Side-chain swaps in an antibody Fv against a PepSY-like protein

The target was a putative beta-lactamase-inhibitor-like PepSY-like domain-containing protein from Flavobacteriaceae.

Target sequence: MKKVILSTCIALFSLGLVAQTNTTNLPSKAQDFIKQNFASLSVSEVKENSNWKIWEDDKYEVTLSNGIELDFNENGEIIEIDSKNNEAISLSVLPTNISSYLKENYPDAQVIGWEKQKNEQEVELADGTELEFDELGKFRRID

Starting Fv, with its heavy (H:) and light (L:) chains each numbered sequentially: VH: QVQLVQSGAEVKKPGASVKVSCKAFGYGFAKYQVHWVRQAPGQGLEWVGWIHPYTGITNYAQKFQGRVTMTRDTSISTAYMELSRLRSDDTAVYYCARSKGMLRALGIWGQGTMVTVSS VL: DIQMTQSPSSVSASVGDRVTIACRASESIDEKLNWYQQRPGKAPQLLIRAADRLKSGVPSRFSGSGSGTDFTLTINSLQPEDFATYYCQQSYTRRLTFGGGTKLEIK

Predicted structure:
């Protein structure tokens, strides 16, 4: 009786044996960022860039269950957030200066992308508007 | 493997239209802009325009305004460029390429599609 | 639209040489300049983005510099596979423009 129930339950839950994505290869800072900002989502894929890319900033590429993609540098710092399915990105996950600027000047906008580069940061809105900020989060221009 | 695969060569008469396809593999099609760049025989690169596959927003080079239409079908990860009222100086290899963000660096290119316009 | 002027239009060089290619924008484009290599009969390939950032897999003998209006591509210790045409491209505006190209030929 116990053996039959155990076998049947394992088989049924083995159909739902979702490959739980291992996040232990992510730096603790990246794991904390995901927990703090995307707690309601699960990680569906972690990809580590293994190429020798002296000038590449993204070491870890993470895909969340709703299709949001997160890129982290080798130290686990967030450098890119992209909404693959146009899911709105909360302003609270953006750098403070940028989120404050958007609240004041684009209060109804949906953010679908943010990227940090060497000398600039970029924000993409759902209507296709692209905003440029300096490395400290000061607004520069609309593209 | 990330790649862009374009439709085959086309031969057209002046005044006709051509529609070139560009199918994406190995990446999330909706988040990368698709550009079209042409190169006439023995000549340099000439940017035609781009489309954002998710939003459908387009930007065209001024000389192609009114003659070019860029579209996409996200369900099959395919972008299209249609050029109308063809003339002999539209004879070129037409490339698709992708970029991301405001840097618009064209990191992945299709193999090119030769379009020949002759009477 | 922003015009991009490349010079020289062609250059002859030998294996082992150092070659410098210039690109000038008609107005400031900050560092929003990309470089491409095109070998005969092939599609162009991205070489450098944002003036000085090598694409993954590009040999370190390639380097880029500049900001504003004046940019250079440098190839140190030229190799046989480097004989190609090189293009600069600005991405400061939504309407991209390419330079006219620089053909690097074997001497």
């Amino acid at each position: 009786m116990k053996k039959v129930i155990l076998s049947t339950c394992i088989a049924l839950f083995s159909l739902g044996l979702v490959a739980q994505t291992n996040t232990t290869n992510l730096p603790s800072k990246a794991q904390d960022f995901i927990k703090q900002n995307f707690a309601s989502l699960s990680v569906s894929e972690v990809k580590e860039n293994s190429n020798w890319k002296i000038w590449e900033d993204d070491k870890y590429e993470v895909t969340l269950s709703n299709g949001i993609e997160l890129d982290f540098n080798e130290n686990g710092e967030i450098i890119e957030i992209d909404s693959k399915n146009n899911e709105a990105i909360s302003l609270s996950v953006l750098p403070t200066n940028i989120s404050s600027y958007l609240k004041e000047n684009y209060p109804d906008a949906q953010v679908i992308g943010w990227e940090k580069q060497k000398n600039e940061q970029e924000v993409e809105l759902a209507d296709g508007t692209e905003l440029e900020f300096d490395e400290l989060g000061k607004f520069r221009r609309i593209d | 493997q990330v790649q862009l695969v374009q439709s085959g060569a086309e031969v057209k008469k002046p005044g006709a239209s051509v529609k070139v396809s560009c199918k994406a593999f190995g990446y999330g099609f909706a988040k990368y802009q698709v550009h079209w760049v042409r190169q006439a025989p023995g000549q340099g690169l000439e940017w035609v325009g781009w489309i954002h596959p998710y939003t459908g927003i387009t930007n065209y080079a001024q000389k192609f305004q009114g003659r070019v239409t860029m579209t996409r079908d996200t369900s099959i990860s395919t972008a299209y460029m249609e050029l109308s009222r063809l003339r002999s100086d539209d004879t070129a290899v037409y490339y698709c390429a992708r970029s991301k963000g405001m840097l618009r660096a064209l990191g992945i290119w299709g193999q090119g599609t030769m379009v020949t316009v002759s009477s | 639209d922003i015009q991009m002027t490349q010079s020289p239009s062609s250059v002859s060089a030998s294996v082992g040489d150092r070659v410098t290619i210039a690109c000038r924008a008609s107005e400031s484009i900050d560092e929003k300049l990309n470089w491409y290599q095109q070998r005969p009969g092939k599609a162009p390939q991205l070489l450098i983005r944002a003036a000085d950032r090598l694409k993954s897999g590009v040999p370190s003998r390639f380097s880029g510099s500049g900001s504003g209006t004046d940019f250079t591509l440098t190839i140190n210790s030229l190799q046989p596979e480097d004989f190609a045409t090189y293009y600069c491209q600005q991405s400061y505006t939504r309407r991209l423009t390419f330079g006219g190209g620089t053909k690097l030929e074997i001497k």

All structures and outcomes here were computed, and none was checked by experiment.

I'd call aspartate in place of L:Arg53, in CDR-L2, a predicted winner over the starting design for binding the target. The arginine had only grazed target Trp55, Gln117 and Lys118. The aspartate rested against Lys118, and neighbouring L:Asp52 gained a salt bridge to that lysine. Reversing the charge probably made the loop a better partner for it. The swap was carried forward.

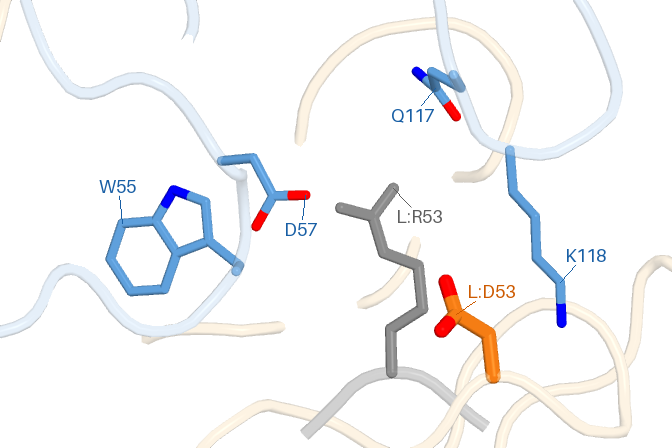
Aspartate in place of L:Arg53, with the old side chain gray, the new one orange, and target Trp55, Asp57, Gln117 and Lys118 blue. These views use one predicted model apiece and draw its polar contacts as dashes; the text follows the consensus of the predictions, so the two can differ.

The variant carrying asparagine in place of H:Gly28, in CDR-H1, far outperformed the best design so far in predicted binding. Glycine had made no lasting contact, whereas the asparagine hydrogen-bonded to target Glu69, a natural pairing of amide and carboxylate. Elsewhere, L:Arg49 gained a hydrogen bond to the backbone of target Trp55, and L:Arg94 a salt bridge to target Glu130, so the benefit may have been spread across both chains. This swap was kept too.

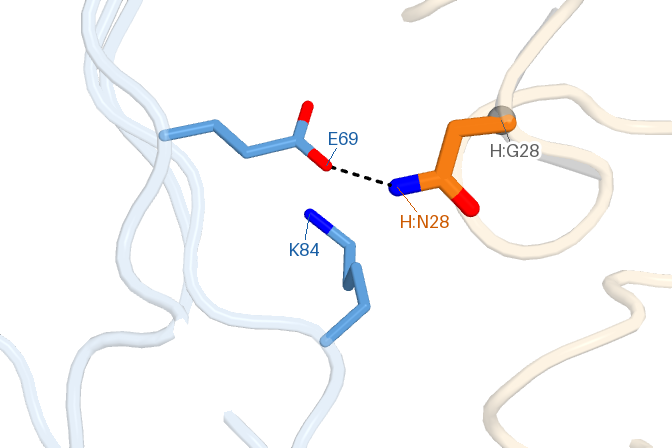
Asparagine in place of H:Gly28, with target Glu69 and Lys84.

With leucine in place of H:Ala30, in CDR-H1, predicted affinity stayed about level with the best design so far. Both side chains lay against target Lys84, so the extra carbons found no new partner. H:Ile108 lost contact with target Ile54, and L:Arg49 its hydrogen bond to target Trp55, at no evident net cost. Alanine stayed.

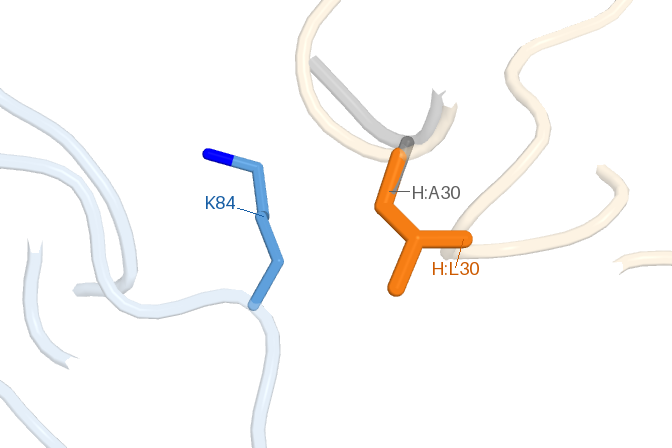
Leucine in place of H:Ala30, with target Lys84.

I'd call lysine in place of H:Arg104, in CDR-H3, a loser for predicted binding, far behind the best design so far. Like arginine, lysine formed salt bridges with target Glu130 and Asp143, so the local contacts did not explain the drop. L:Arg94 gained a hydrogen bond to the Asp143 backbone, but contacts with target Ile54 and Lys118 disappeared. Arginine's broad guanidinium group may have held a geometry that lysine could not, and it was retained.

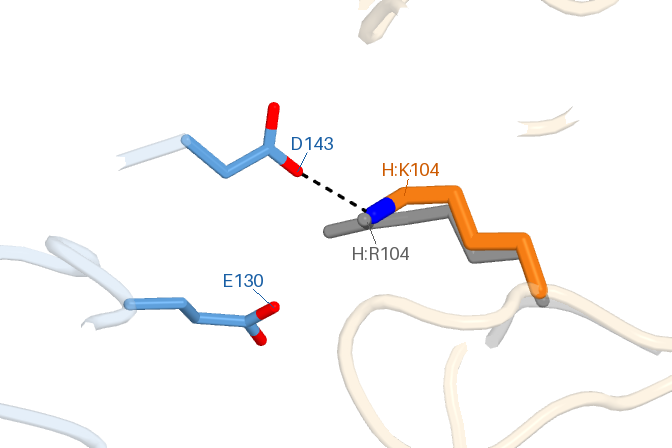
Lysine in place of H:Arg104, with target Glu130 and Asp143.

Carrying serine in place of H:Gly101, in CDR-H3, the binder roughly matched the best design so far in modelled binding. Glycine had only skimmed target Glu122 and Glu130. Serine also brushed target Glu115 and Gln117, but its hydroxyl secured no hydrogen bond, and L:Asp53 slipped off target Lys118. The swap was not kept.

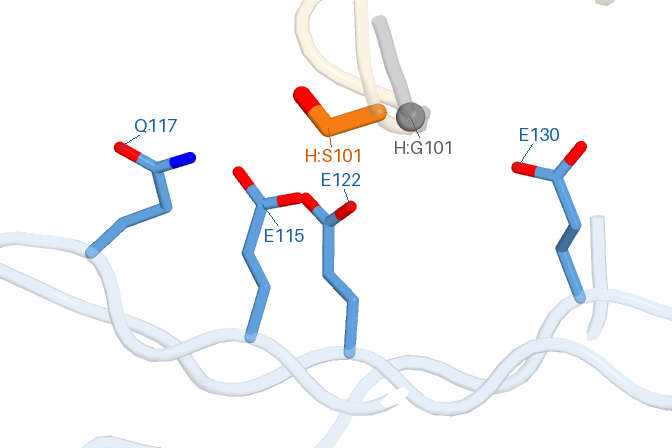
Serine in place of H:Gly101, with target Glu115, Gln117, Glu122 and Glu130.

With histidine in place of H:Tyr54, in CDR-H2, predicted affinity fell below that of the best design so far. Tyrosine had lain against target Lys84 and Ile112 and hydrogen-bonded to the backbone and side chain of target Asn86. Histidine touched Lys84 and Asn86 and kept the side-chain bond, but lost Ile112 and the backbone bond. Its smaller ring probably could not span the patch, and tyrosine stayed.

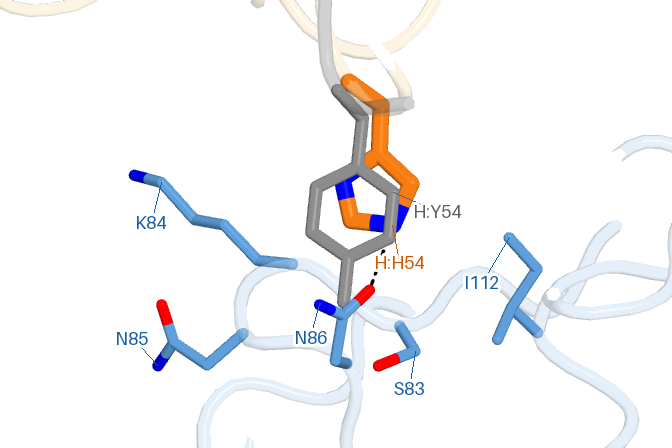
Histidine in place of H:Tyr54, with target Lys84, Asn86 and Ile112.

I'd call phenylalanine in place of H:Arg98, at the base of CDR-H3, a heavy loser to the best design so far in predicted binding. Arginine had scarcely reached target Ile54, and phenylalanine made no stable contact. Yet H:Lys31 traded a salt bridge with target Glu80 for one with Glu61, H:Tyr27 met target Trp52, and H:Tyr54 lost contacts with target Asn86 and Ile112. This rearrangement suggested that arginine supported the loop conformation or the binding orientation. The swap was dropped.

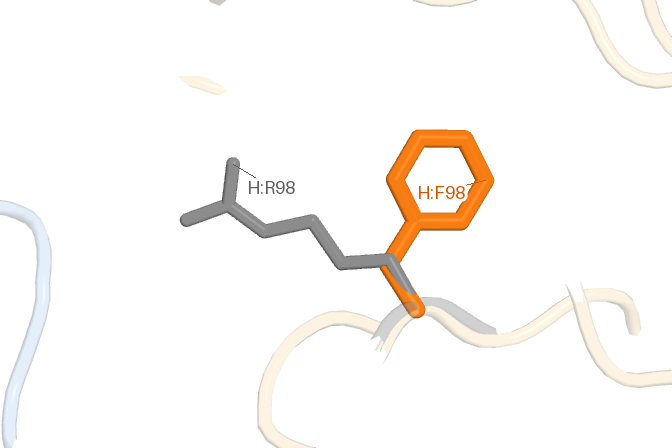
Phenylalanine in place of H:Arg98, with the old binder laid onto the new pose and no target residue near enough to draw.

The variant with asparagine in place of H:Tyr54 underperformed the best design so far in computed binding. Asparagine hydrogen-bonded to the backbone of target Ser83 and Asn85, giving up tyrosine's contacts with Lys84, Ile112 and Asn86. H:Lys100 also lost its salt bridge to target Asp82. The new polar bonds apparently could not make up for what the long aromatic side chain had supplied, and the variant was set aside.

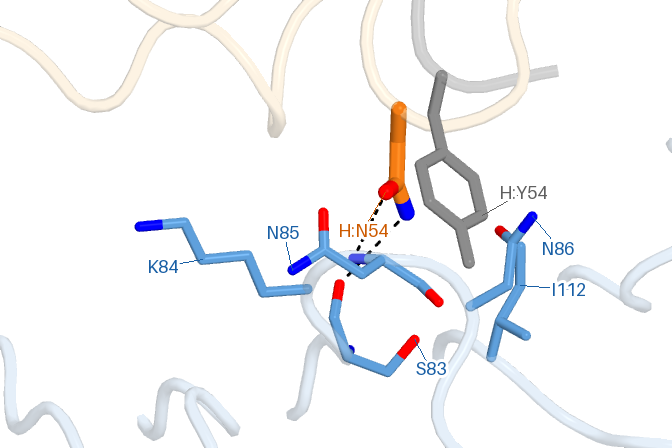
Asparagine in place of H:Tyr54, with target Ser83, Lys84, Asn85, Asn86 and Ile112.

With glycine in place of H:Ala30, expected affinity diminished relative to the best design so far. Removing the methyl group ended this position's contact with target Lys84, and adjacent H:Lys31 lost its salt bridges to target Glu80 and Asp82, although H:Tyr54 gained a hydrogen bond to the Lys84 backbone. Since leucine had been tolerated, the position seemed to need some side chain, either for packing or to restrain the loop. Alanine was retained.

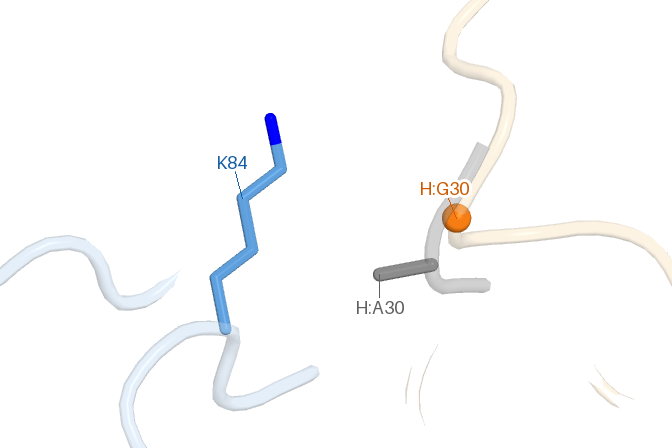
Glycine in place of H:Ala30, with target Lys84.

I'd call valine in place of H:Tyr54 a predicted loser for binding, compared with the best design so far. Valine still touched target Lys84, but missed Ile112 and made no hydrogen bond to Asn86. Both H:Lys31 and H:Lys100 lost salt bridges to target Asp82. Together with histidine and asparagine, this suggested that the site favored tyrosine's combination of reach, flat surface and hydrogen bonding. Tyrosine remained.

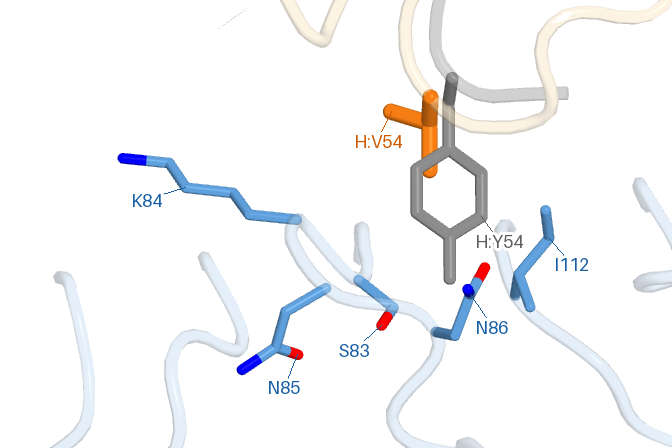
Valine in place of H:Tyr54, with target Lys84, Asn86 and Ile112.

Carrying phenylalanine in place of H:Met102, in CDR-H3, the binder fell far short of the best design so far in predicted binding. It kept methionine's backbone hydrogen bond to target Glu122 and its packing against Glu122, Glu130, Leu131, Glu132 and Asp143, and added Glu120. However, the salt bridges from H:Lys31 and H:Lys100 to target Asp82 were lost, as was the hydrogen bond from L:Arg49 to target Gln117. Accommodating a rigid ring may have displaced the rest of the binder. Methionine stayed.

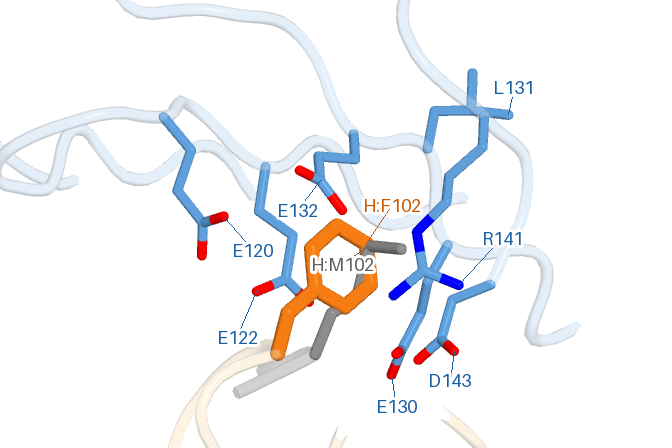
Phenylalanine in place of H:Met102, with target Glu120, Glu122, Glu130, Leu131, Glu132 and Asp143.

With tyrosine in place of the framework residue L:Arg49, modelled affinity dropped far below that of the best design so far. Arginine had lain against target Trp55 and hydrogen-bonded to its backbone and to target Gln117, while tyrosine merely grazed Trp55. The salt bridge to target Lys118 passed from L:Asp52 to L:Asp53, and H:Lys100 lost its bridge to target Asp82. A long, flexible donor probably linked Trp55 and Gln117 as a stiff ring could not. Arginine was kept.

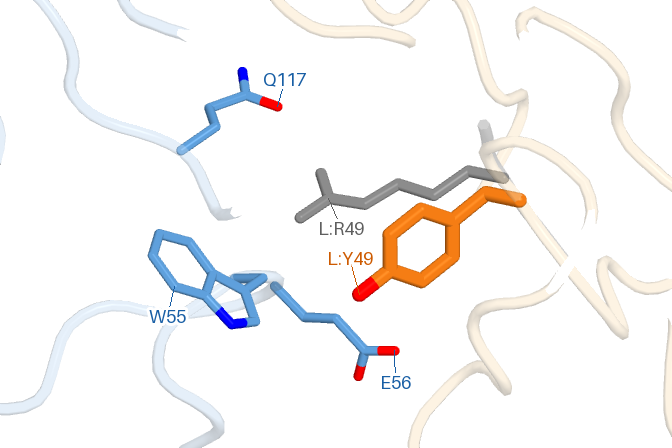
Tyrosine in place of L:Arg49, with target Trp55, Glu56 and Gln117.

I'd call arginine in place of H:Lys100, in CDR-H3, a loser by a wide margin to the best design so far in predicted binding. Either residue formed salt bridges with target Glu80, Asp82 and Glu115, so charge pairing did not explain the result. The losses lay in the light chain's contacts with target Gln117, Lys118 and Glu130. Fitting a bulkier group into the acidic cluster perhaps shifted the Fv. Lysine remained.

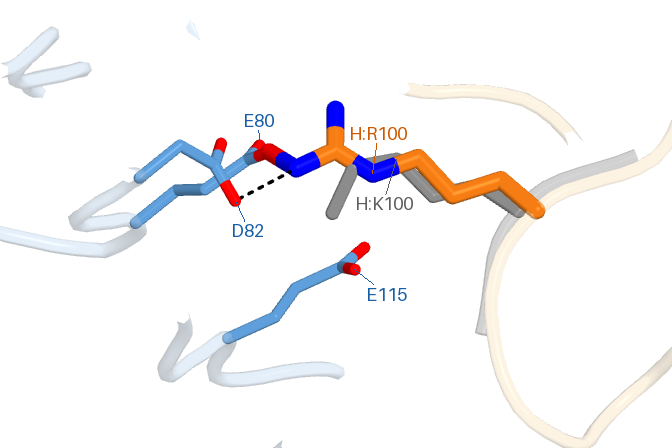
Arginine in place of H:Lys100, with target Glu80, Asp82 and Glu115.

The variant carrying valine in place of H:Gly101 outperformed the best design so far in predicted binding. Valine settled against target Glu124 and Glu130, packing that neither glycine nor serine had achieved. Glutamate has methylene groups behind its charge, which may explain why a small hydrophobic residue suited this acidic surface. H:Met102 left target Glu122 and met Glu115, H:Asn28 and H:His52 gained packing against target Glu69 and Lys84 respectively, and H:Lys100 lost its bridge to target Asp82. The swap was carried forward.

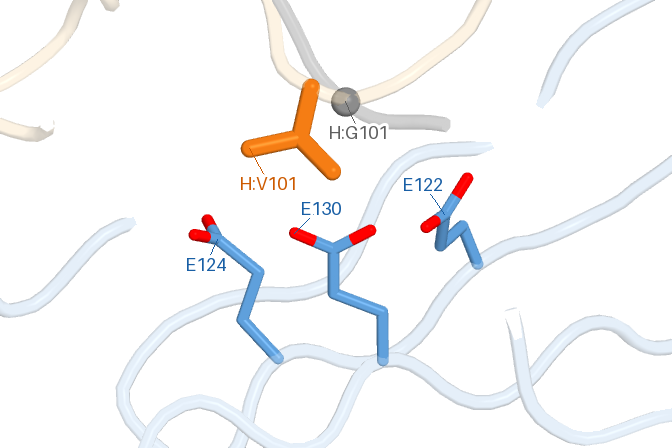
Valine in place of H:Gly101, with target Glu122, Glu124 and Glu130.

With alanine in place of H:Gly26, in CDR-H1, predicted affinity was about that of the best design so far, which now included H:Val101. Glycine had only brushed target Lys47, and alanine had no consistent partner, although H:Met102 regained contact with target Glu122. The position seemed too peripheral for a methyl group to matter, and glycine stayed.

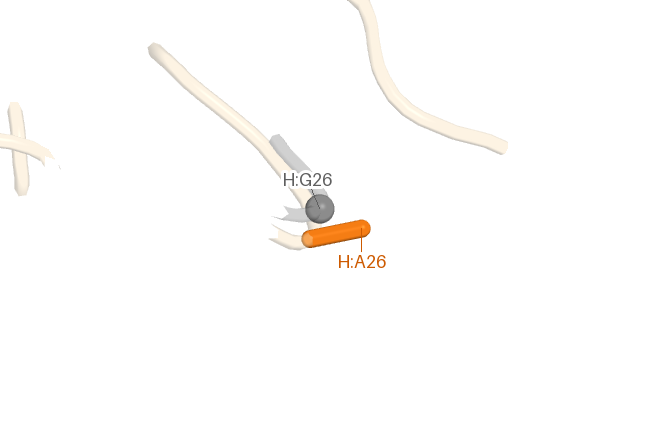
Alanine in place of H:Gly26, with no target residue near enough to draw.

I'd call asparagine in place of H:His52, in CDR-H2, neutral for predicted binding relative to the best design so far. Asparagine preserved the hydrogen bond to target Glu124 but not histidine's packing against target Lys84, and H:Val101 lost contact with Glu124. The hydrogen bond, which either side chain could donate, was plausibly this position's main contribution. Histidine was retained.

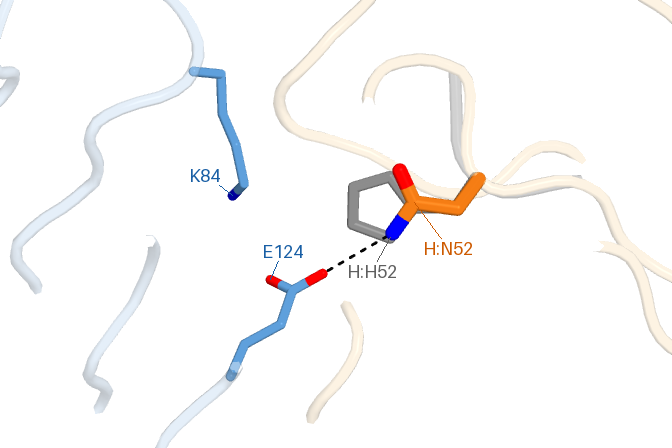
Asparagine in place of H:His52, with target Lys84 and Glu124.

Carrying phenylalanine in place of H:Met102, this time beside H:Val101, the binder underperformed the best design so far in computed binding. Methionine now lay against target Glu115, Gln117, Glu120 and Gln121. Phenylalanine exchanged Gln121 for Glu122, and L:Arg49 again lost its hydrogen bond to target Gln117. The ring had fared worse in both settings, which suggested that methionine's slim, flexible chain mattered. The swap was dropped.

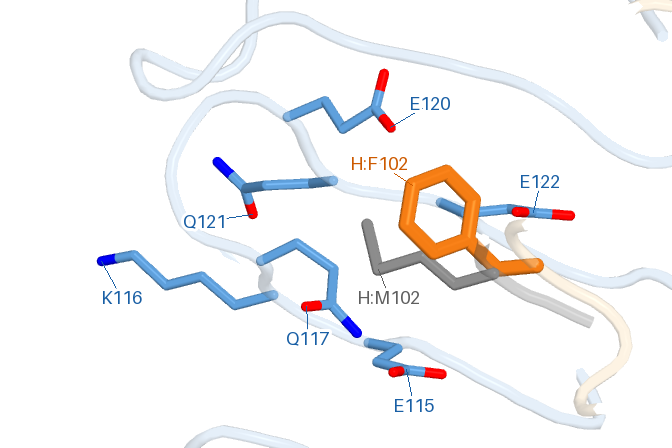
Phenylalanine in place of H:Met102, with target Glu115, Gln117, Glu120, Gln121 and Glu122.

The best design overall combined aspartate in place of L:Arg53, asparagine in place of H:Gly28 and valine in place of H:Gly101. It ranked far above the starting design in predicted binding, and its interface was modelled with confidence.

Final sequence: VH: QVQLVQSGAEVKKPGASVKVSCKAFGYNFAKYQVHWVRQAPGQGLEWVGWIHPYTGITNYAQKFQGRVTMTRDTSISTAYMELSRLRSDDTAVYYCARSKVMLRALGIWGQGTMVTVSS VL: DIQMTQSPSSVSASVGDRVTIACRASESIDEKLNWYQQRPGKAPQLLIRAADDLKSGVPSRFSGSGSGTDFTLTINSLQPEDFATYYCQQSYTRRLTFGGGTKLEIK

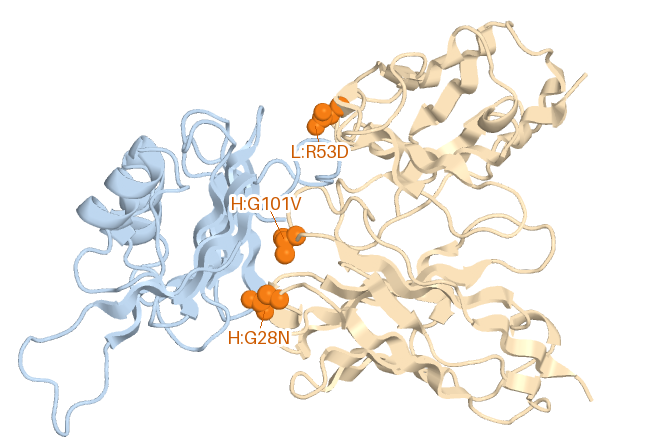
The whole final complex, with the target pale blue, the binder pale orange, and side chains that differ from the start as orange spheres.

Taken together, the predictions favored a binder that met this acidic target with well-placed positive charges. In the final model, H:Lys31 paired with target Glu69 and Asp71, H:Lys100 with Glu80 and Glu115, H:Arg104 and L:Arg94 with Glu130, and L:Lys32 with Glu120 and Glu132. Near target Lys118 the preference was reversed, with L:Asp53 favored over arginine, although its direct contact did not persist in the final model.

They also favored hydrogen-bond donors at H:Asn28, H:His52 and L:Arg49, facing target Glu69, Glu124 and Gln117 respectively, and a long, polar aromatic at H:Tyr54 spanning target Lys84, Asn86 and Ile112. Packing was best served by at least a methyl group at H:Ala30, a small hydrophobic side chain at H:Val101 and a flexible one at H:Met102.

The predictions argued against smaller residues at H:Tyr54, glycine at H:Ala30, and aromatic rings at H:Met102, L:Arg49 or H:Arg98, even though H:Arg98 hardly met the target. They also argued against interchanging lysine and arginine at H:Lys100 or H:Arg104, where keeping the charge and the local salt bridges was not enough to keep the predicted affinity.